A nanobody against a MazF-family toxin, residue by residue

The site considered here poses a mixed chemical problem. It brings together several lysines and an arginine, whose positive charges want acidic or hydrogen-bonding partners, and greasy patches of leucine, valine, phenylalanine and tyrosine, which want well-fitted nonpolar side chains. A binder has to satisfy both within one small footprint. The target is the toxin component, MazF family, of a toxin-antitoxin system from Pediococcus; MazF toxins are typically ribonucleases that cut messenger RNA. The binder is a nanobody, a single antibody domain that makes contact mainly through three loops, CDR1, CDR2 and CDR3.

Every structure and every verdict on binding below was computed; nothing was measured in the laboratory. Residues are numbered sequentially along each chain as shown.

Target: MKINDIATAFVRYLKFDDGKRRPILIVKVKNEFVLAFKITSKFASKSKSVRKNYFEITQWKKANLKKPSWVNLNAQPLEFPIKMVGKSFGHLSEKDRVSFYEFLKKRY

Starting nanobody: EVQLVESGGGTVQPGGSLRLSCEVSGTIGWVIFQGWDRQAPGKQRELVATISNDGVIIYADSVKGRFAISRDKDKNTVYLEMNNLKPEDTAVYYCDVLEASRSGGNLYISWGQGTQVTVSS

Modelled complex:
């Protein structure tokens, strides 16, 4: 499991968490956990202010995602215990990795 | 809290070579990636090269095949070998580090003060 890998993880929503598996973008790997952002396909329903912090994965097919997807940067990345993370099934394309690093540098 | 010190800049003729170094000191969290950006007068800062903690390397299209990034993990030092330099490579080159805090939370980016690279006939 590497930086820019895409995997599934069990993600709890804060107040209405029912436990969902969803794609995550891994940004750090440790022995016991990963640090990752959530990936979502629910972009159009968000407000303009929320959408400003969504990074578009333009080559989502090359990343083995099933539909147009965004990285949600509205919150800091989340820690996921390694045992709750599925096997990596994709990774950002080179173009999307460059764009993602640029997006992170501007935001932080 | 962290400090980045670039070195190795200077003036060189077209076709020449330079090697930049960036040493990271101070209290460092978990490094996500390190790299180099550059900014020419009147232009926006642009990514040149990035290397992740796991060794994934990304180059801007304008420097592929001419520049090589490498990292000494033990010293958190990153290098940029620049070959076949062109006048359009003239810029201030900035080292950067993206890190996660040791408490497992926030991402931080830090920049060096920059080193001038000038390519002139």

Each mutant was compared with the parent sequence, meaning the best design up to that point, and its mutations were kept only if it was predicted to do better.

The first mutant combined D54N in CDR2 with S103I in CDR3. Predicted affinity for the target after D54N and S103I was reduced, so the parent sequence stayed as it was. In the parent, the side chain of binder Asp54 hydrogen-bonded to the backbone of target Ile3, while Ser103 had no lasting contact. The mutant gave no reliably placed complex. Loss of the negative charge at 54 may have hurt beside so basic a surface, but the two mutations were not separated.

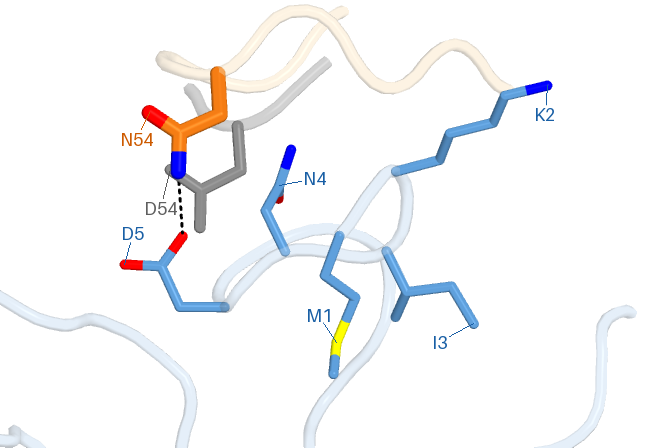
Close-up of D54N, with the old side chain in gray, the new one in orange and target residues Met1, Lys2, Ile3, Asn4 and Asp5 in blue. The close-ups each come from a single predicted structure, whose polar contacts are dashed; the text counts only contacts that most of the models share.

The next mutant paired V31W in CDR1 with Y59E in CDR2. In the presence of V31W and Y59E, binding to the target appeared diminished in the predictions, and neither mutation was kept. Binder Val31 had made a backbone hydrogen bond to target Lys28, and Tyr59 had only grazed Glu94 and Val98. Neither contact could be traced with confidence in the mutant. A new negative charge near target Glu94 may have contributed, though the far bulkier Trp31 arrived at the same time.

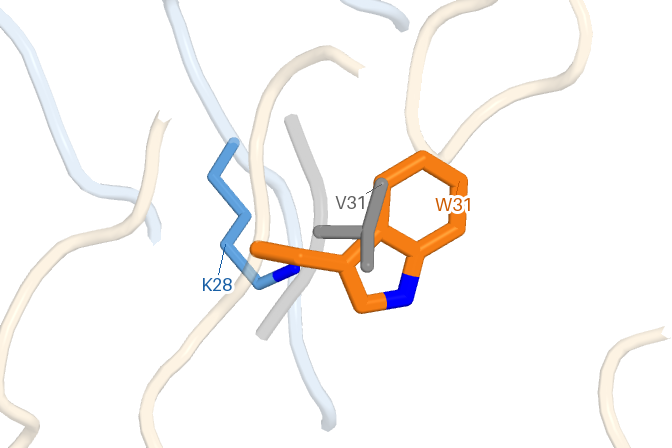
Close-up of V31W beside target Lys28.

N53V, in CDR2, was tested alone. Under N53V, predicted affinity for the target held steady, and the parent sequence was retained. Binder Asn53 had touched target Ile3 and Lys28 only lightly, and Val53 kept no lasting contact. With so little at stake there, the exchange of a polar side chain for a greasy one probably had little to disturb.

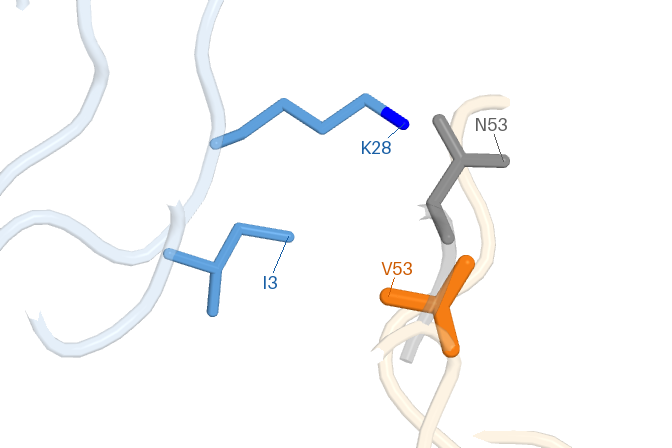
Close-up of N53V near target Ile3 and Lys28.

Two neighbours in CDR1 changed together in the mutant I32E and F33L. The predicted outcome of I32E and F33L for engagement of the target was a loss, and the parent sequence carried on. Binder Ile32 had packed against target Val27 and Lys28, and Phe33 against Tyr101. No dependable arrangement emerged for the mutant. Putting a charged side chain where a nonpolar one had packed is a likely cause, but the loss of the aromatic ring at 33 may have added to it.

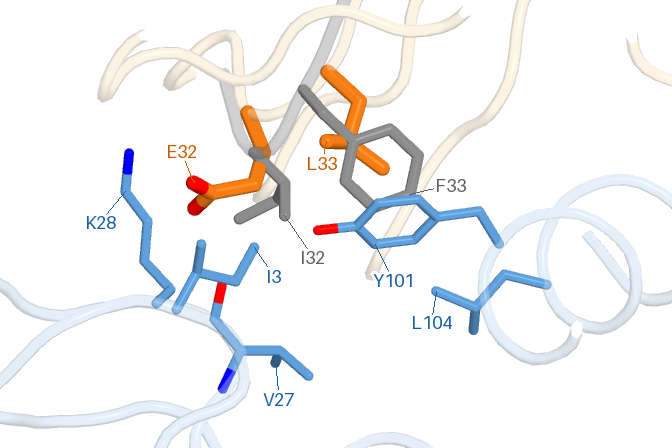
Close-up of I32E and F33L with target Ile3, Val27, Lys28, Tyr101 and Leu104.

The mutant I58L and L107V altered one greasy residue in CDR2 and one in CDR3. It would seem from the predictions that I58L and L107V left affinity for the target lower, and both were dropped. Binder Ile58 had packed on target Arg97, Val98 and Tyr101. Leu107 had packed on Phe37, Pro77 and Tyr108, and its backbone had hydrogen-bonded to Gln76. The model could not place the mutant securely. Valine is smaller than leucine and may have filled the site at 107 less well; how much I58L mattered is unknown.

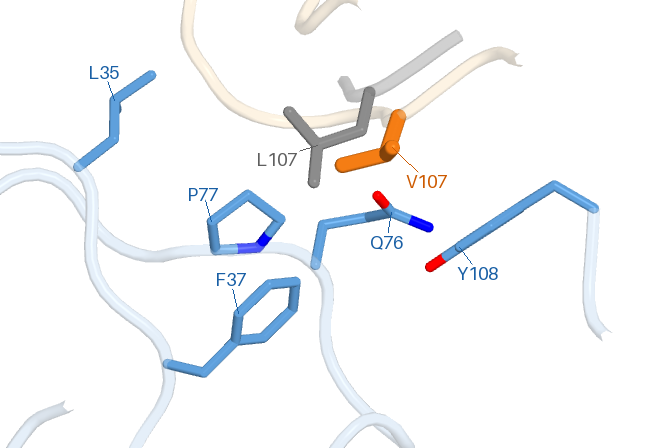
Close-up of L107V with target Leu35, Phe37, Gln76, Pro77 and Tyr108.

Position 54 was changed again in the mutant D54T and S103G. With D54T and S103G applied, binding to the target was presumably reduced, according to the predictions, and the parent sequence was kept. The hydrogen bond from the side chain of binder Asp54 to the backbone of target Ile3 was no longer reliably seen. Threonine, like asparagine, is neutral, so this result also fits a need for negative charge at 54. Ser103 had changed both times, however, which leaves the point unproven.

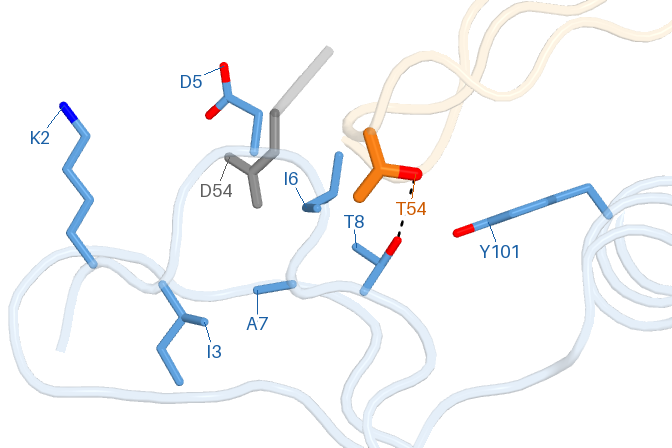
Close-up of D54T with target Lys2, Ile3, Asp5, Ile6, Ala7, Thr8 and Tyr101.

The following mutant joined W30D in CDR1 to G105N in CDR3. Predicted affinity for the target after W30D and G105N was improved, and the mutant became the new parent sequence. Binder Trp30 had packed on target Lys28, Lys30 and Phe33; Asp30 packed on Lys28 and formed a salt bridge with Lys30. Gly105 had made only slight contact, whereas Asn105 packed on Leu35 and its side chain hydrogen-bonded to the backbone of Pro77. Opposite charge at 30 probably suited the lysines, but the share owed to each mutation cannot be told. Minor contacts from Ile32 to Val27 and from Asn106 to Gln76 were lost.

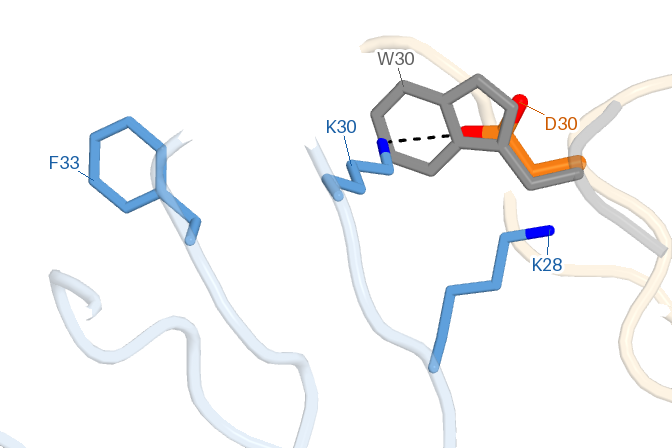
Close-up of W30D with target Lys28, Lys30 and Phe33.

I58R in CDR2 was then combined with N106D in CDR3. In the presence of I58R and N106D, binding to the target appeared strongly diminished in the predictions, and the parent sequence stood. Binder Ile58 had rested on target Arg97, Val98 and Tyr101, while Asn106 had brushed Gln76. The mutant had no trustworthy complex. An arginine at 58 would bring positive charge towards target Arg97, a plausible source of trouble, although N106D was not tested apart from it.

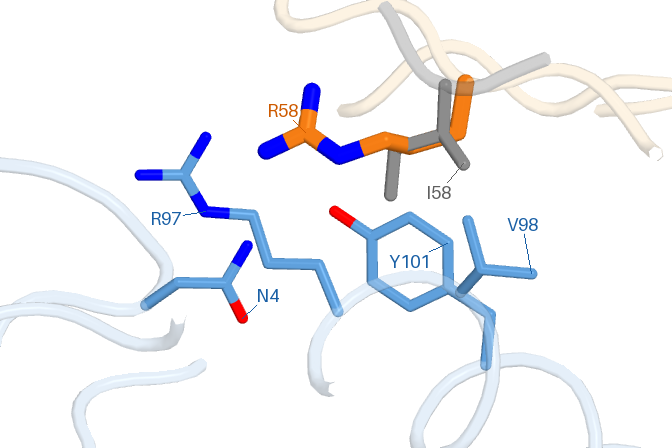
Close-up of I58R with target Asn4, Arg97, Val98 and Tyr101.

L98T, in CDR3, came as a single mutation. Under L98T, predicted affinity for the target went down sharply, so Leu98 was retained. In the parent, this leucine made only light contact with target Leu104, and in the mutant the complex was not confidently placed. Threonine is smaller and more polar, which may suit a greasy neighbour poorly, yet so slight a contact does not fully explain so large a loss.

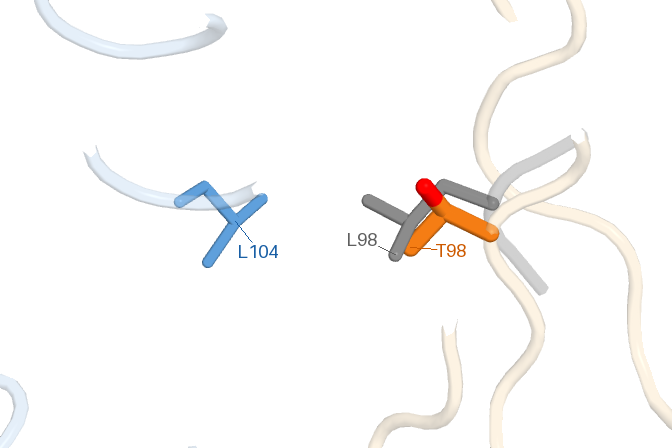
Close-up of L98T beside target Leu104.

I109R, also in CDR3, was another single mutation. The predicted outcome of I109R for engagement of the target was a large improvement, and Arg109 entered the parent sequence. Binder Ile109 had packed on target Lys105 and Tyr108. Arg109 still packed on Tyr108, and its side chain hydrogen-bonded to the backbone of both residues. It also sat close to the like charge of Lys105, a cost that the new hydrogen bonds probably outweighed. Around it, binder Thr50 gained a hydrogen bond to Lys105 and Leu47 shifted its packing from Glu102 to Lys105, while Val31 lost its backbone bond to Lys28 and Phe33 its packing on Tyr101.

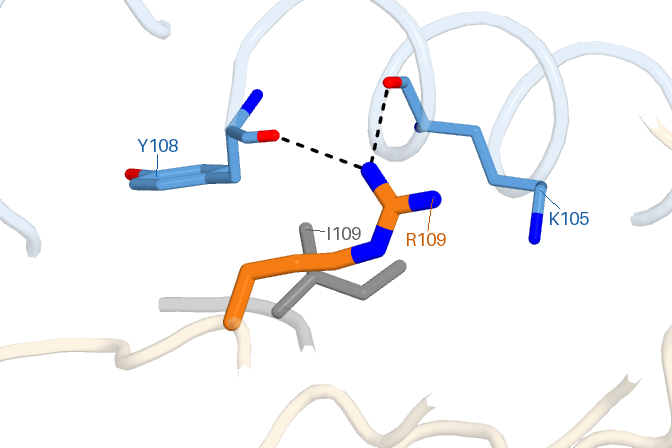
Close-up of I109R with target Lys105 and Tyr108.

The mutant V31I and N53S made two small changes, in CDR1 and CDR2. It would seem from the predictions that V31I and N53S left affinity for the target higher, and both were carried forward. Neither binder residue had a lasting contact beforehand. Ile31 still had none, and Ser53 just reached target Ile3. Elsewhere, the backbone of Leu107 regained its hydrogen bond to Gln76. These contacts do not clearly explain the gain, nor do they show which mutation brought it.

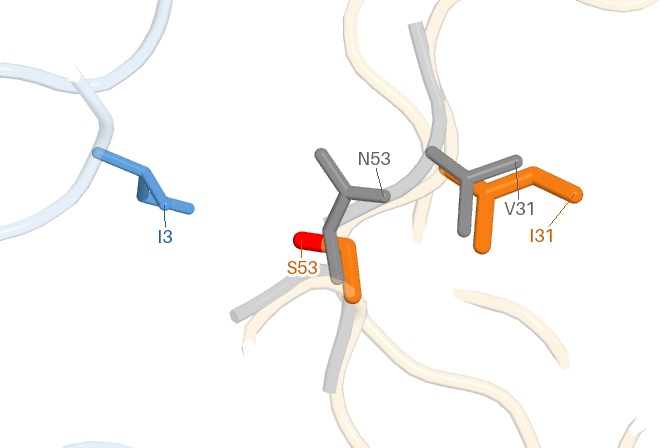
Close-up of V31I and N53S with target Ile3.

S52T and V56S, both in CDR2, were tried next. With S52T and V56S applied, binding to the target was presumably maintained, by the predictions, and the parent sequence was left alone. Binder Thr52 kept the packing on target Tyr101 and added Ile3, whereas Ser56 merely skimmed Arg97 after Val56 had packed on Arg97, Val98 and Tyr101. Small gains may have offset small losses. Asp30 also switched its salt bridge from Lys28 to Lys30.

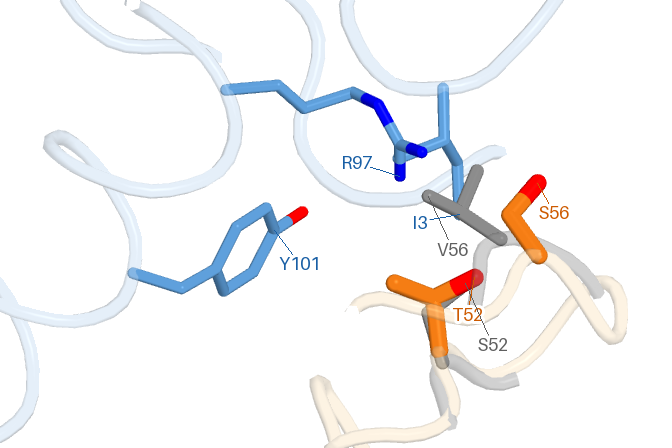
Close-up of S52T and V56S with target Ile3, Arg97 and Tyr101, the old binder laid onto the new pose.

N106R changed one residue of CDR3. Predicted affinity for the target after N106R was unchanged, and Asn106 stayed. Both the asparagine and the arginine made only passing contact with target Gln76. The side chain here probably contributes little, so even added size and charge passed without effect.

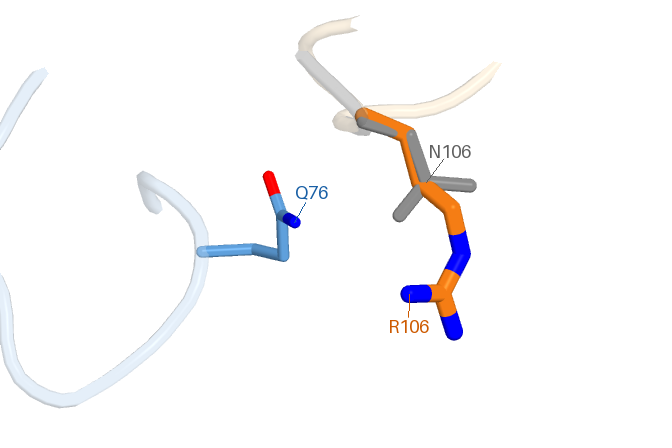
Close-up of N106R beside target Gln76.

L98I returned to position 98 in CDR3. In the presence of L98I, binding to the target appeared greatly diminished in the predictions, and the leucine was kept once more. Binder Leu98 now packed on target Leu104 and Tyr108; Ile98 had only loose contact with Tyr101, Leu104 and Lys105, and the whole nanobody shifted. Phe33 and Leu47 lost their packing on Lys105. Isoleucine is as greasy as leucine and of equal size, so the shape of the side chain probably matters here as well as its polarity.

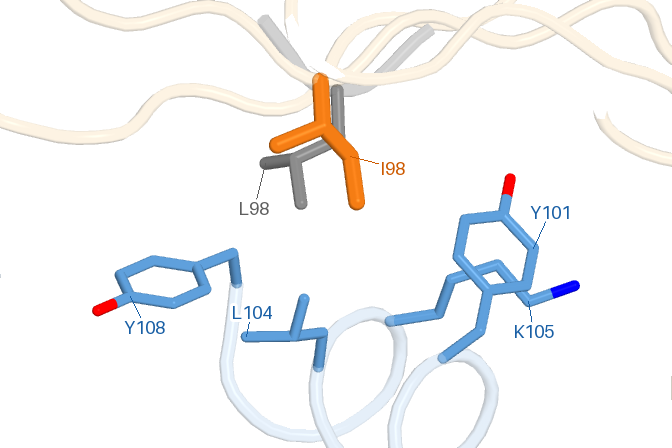
Close-up of L98I with target Tyr101, Leu104, Lys105 and Tyr108.

A100S placed a small polar side chain in CDR3. Under A100S, predicted affinity for the target held steady, and the parent sequence did not change. Binder Ala100 had lightly touched target Leu35, while Ser100 packed on Lys28 and hydrogen-bonded to it. The new bond brought no visible benefit, and the contacts do not say why.

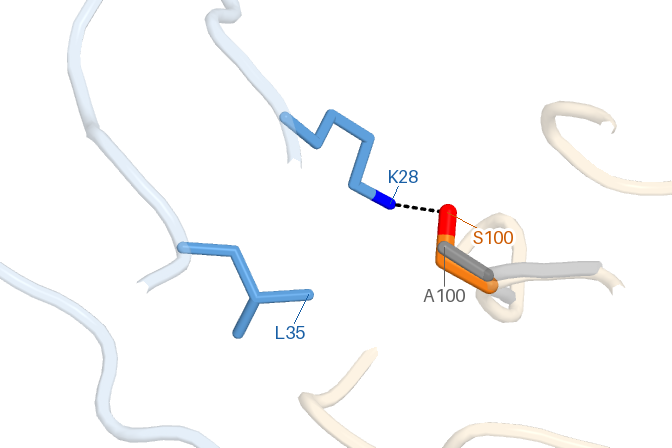
Close-up of A100S with target Lys28 and Leu35.

V56S appeared again, now with I57T beside it in CDR2. The predicted outcome of V56S and I57T for engagement of the target was no change, and neither was adopted. Binder Ser56 again made only faint contact with target Arg97, and Thr57 did the same where Ile57 had none. Thr50 lost its contacts with Lys105, while Ile31 gained a backbone hydrogen bond to Lys28 and Ile32 packed on that lysine. These shifts may have balanced out.

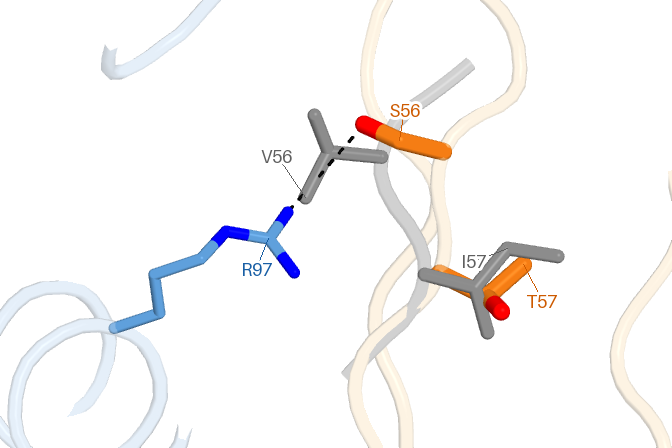
Close-up of V56S and I57T beside target Arg97, the old binder laid onto the new pose.

I32F enlarged a greasy residue of CDR1. It would seem from the predictions that I32F left affinity for the target lower, and Ile32 was retained. Binder Ile32 had packed on target Tyr101; Phe32 packed on Ile3 and Val27 instead. The larger ring was probably a poorer fit, even though it remained nonpolar and Asn105 gained packing on Leu35.

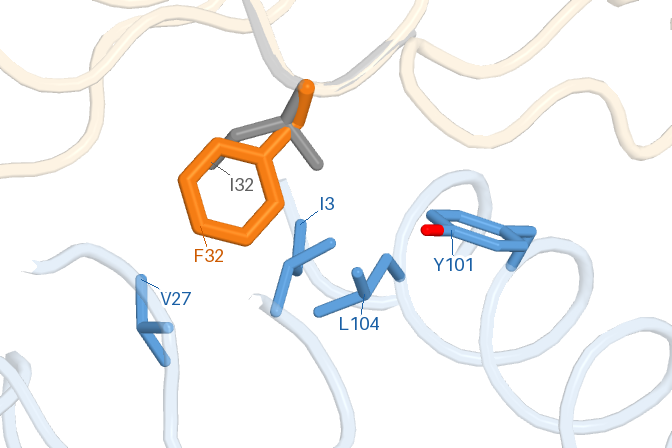
Close-up of I32F with target Ile3, Val27, Tyr101 and Leu104.

G104Y put a large aromatic side chain into CDR3. With G104Y applied, binding to the target was presumably reduced, according to the predictions, and Gly104 was kept. The backbone of binder Gly104 had hydrogen-bonded to target Lys30. Tyr104 lost that bond and found no lasting contact of its own, and the side chain of Asn105 lost its hydrogen bond to the backbone of Pro77. The added bulk probably disturbed this stretch of the loop.

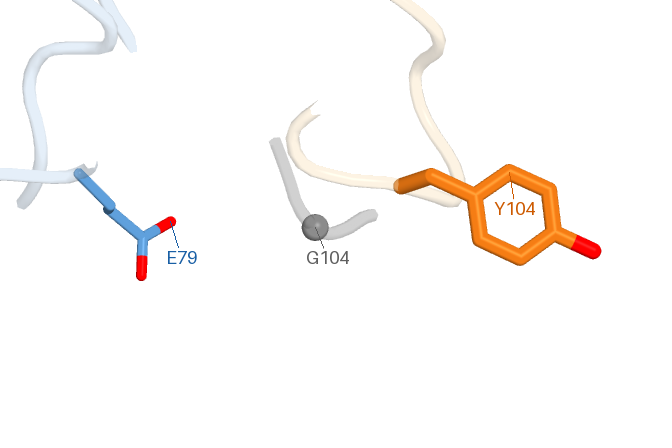
Close-up of G104Y near target Glu79.

The best design overall was therefore the parent sequence carrying W30D, G105N, I109R, V31I and N53S. Its affinity was predicted to be far better than that of the starting nanobody, with a confidently modelled interface.

Final nanobody: EVQLVESGGGTVQPGGSLRLSCEVSGTIGDIIFQGWDRQAPGKQRELVATISSDGVIIYADSVKGRFAISRDKDKNTVYLEMNNLKPEDTAVYYCDVLEASRSGNNLYRSWGQGTQVTVSS

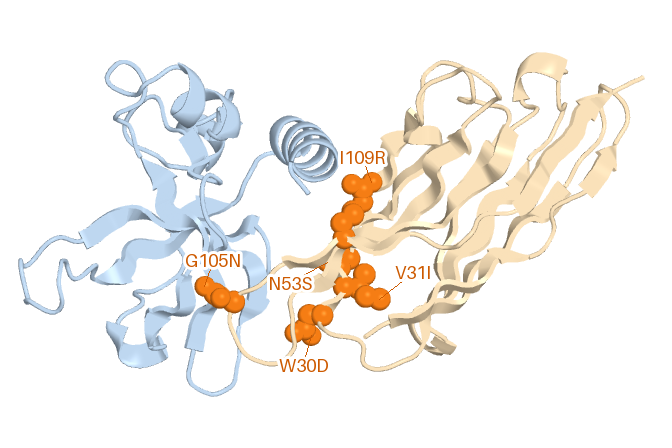
The whole final complex, with the target in pale blue, the binder in pale orange and the side chains that differ from the start as orange spheres.

Taken together, the predictions favor a binder that answers this target's positive charge at its edges and fits its greasy surface closely. Acidic side chains suit the lysines and arginine: binder Asp30 meets target Lys28 or Lys30, Asp37 and Asp96 reach Lys105, and Asp54 reaches Arg97. Asp37 and Asp96 were never varied, and the case for Asp54 rests on mutants in which Ser103 also changed.

The greasy contacts favor particular shapes. Leu98 is the clearest case, since both threonine and isoleucine were predicted to be far worse. Ile32 seems to want a nonpolar side chain no larger than isoleucine, though its glutamate variant came with F33L. Ile58 and Leu107 pack well as they are, but their replacements were tested only in combinations.

In CDR3, Arg109 has the strongest support, as a single mutation with a large predicted gain: a long side chain able to hydrogen-bond to the target's backbone was worth having despite the nearby lysine. Asn105 also offers a side-chain bond to the backbone, though it arrived together with Asp30. Gly104 is best left small.

Positions 100 and 106 tolerated the single mutations tried, as did 53 with valine, and the changes at 52, 56 and 57 were neutral in their pairs. The predictions advise against neutral replacements at 54, bulk at 104 and any loss of leucine at 98. They also caution against arginine at 58, near target Arg97, with the reservation that N106D was present too.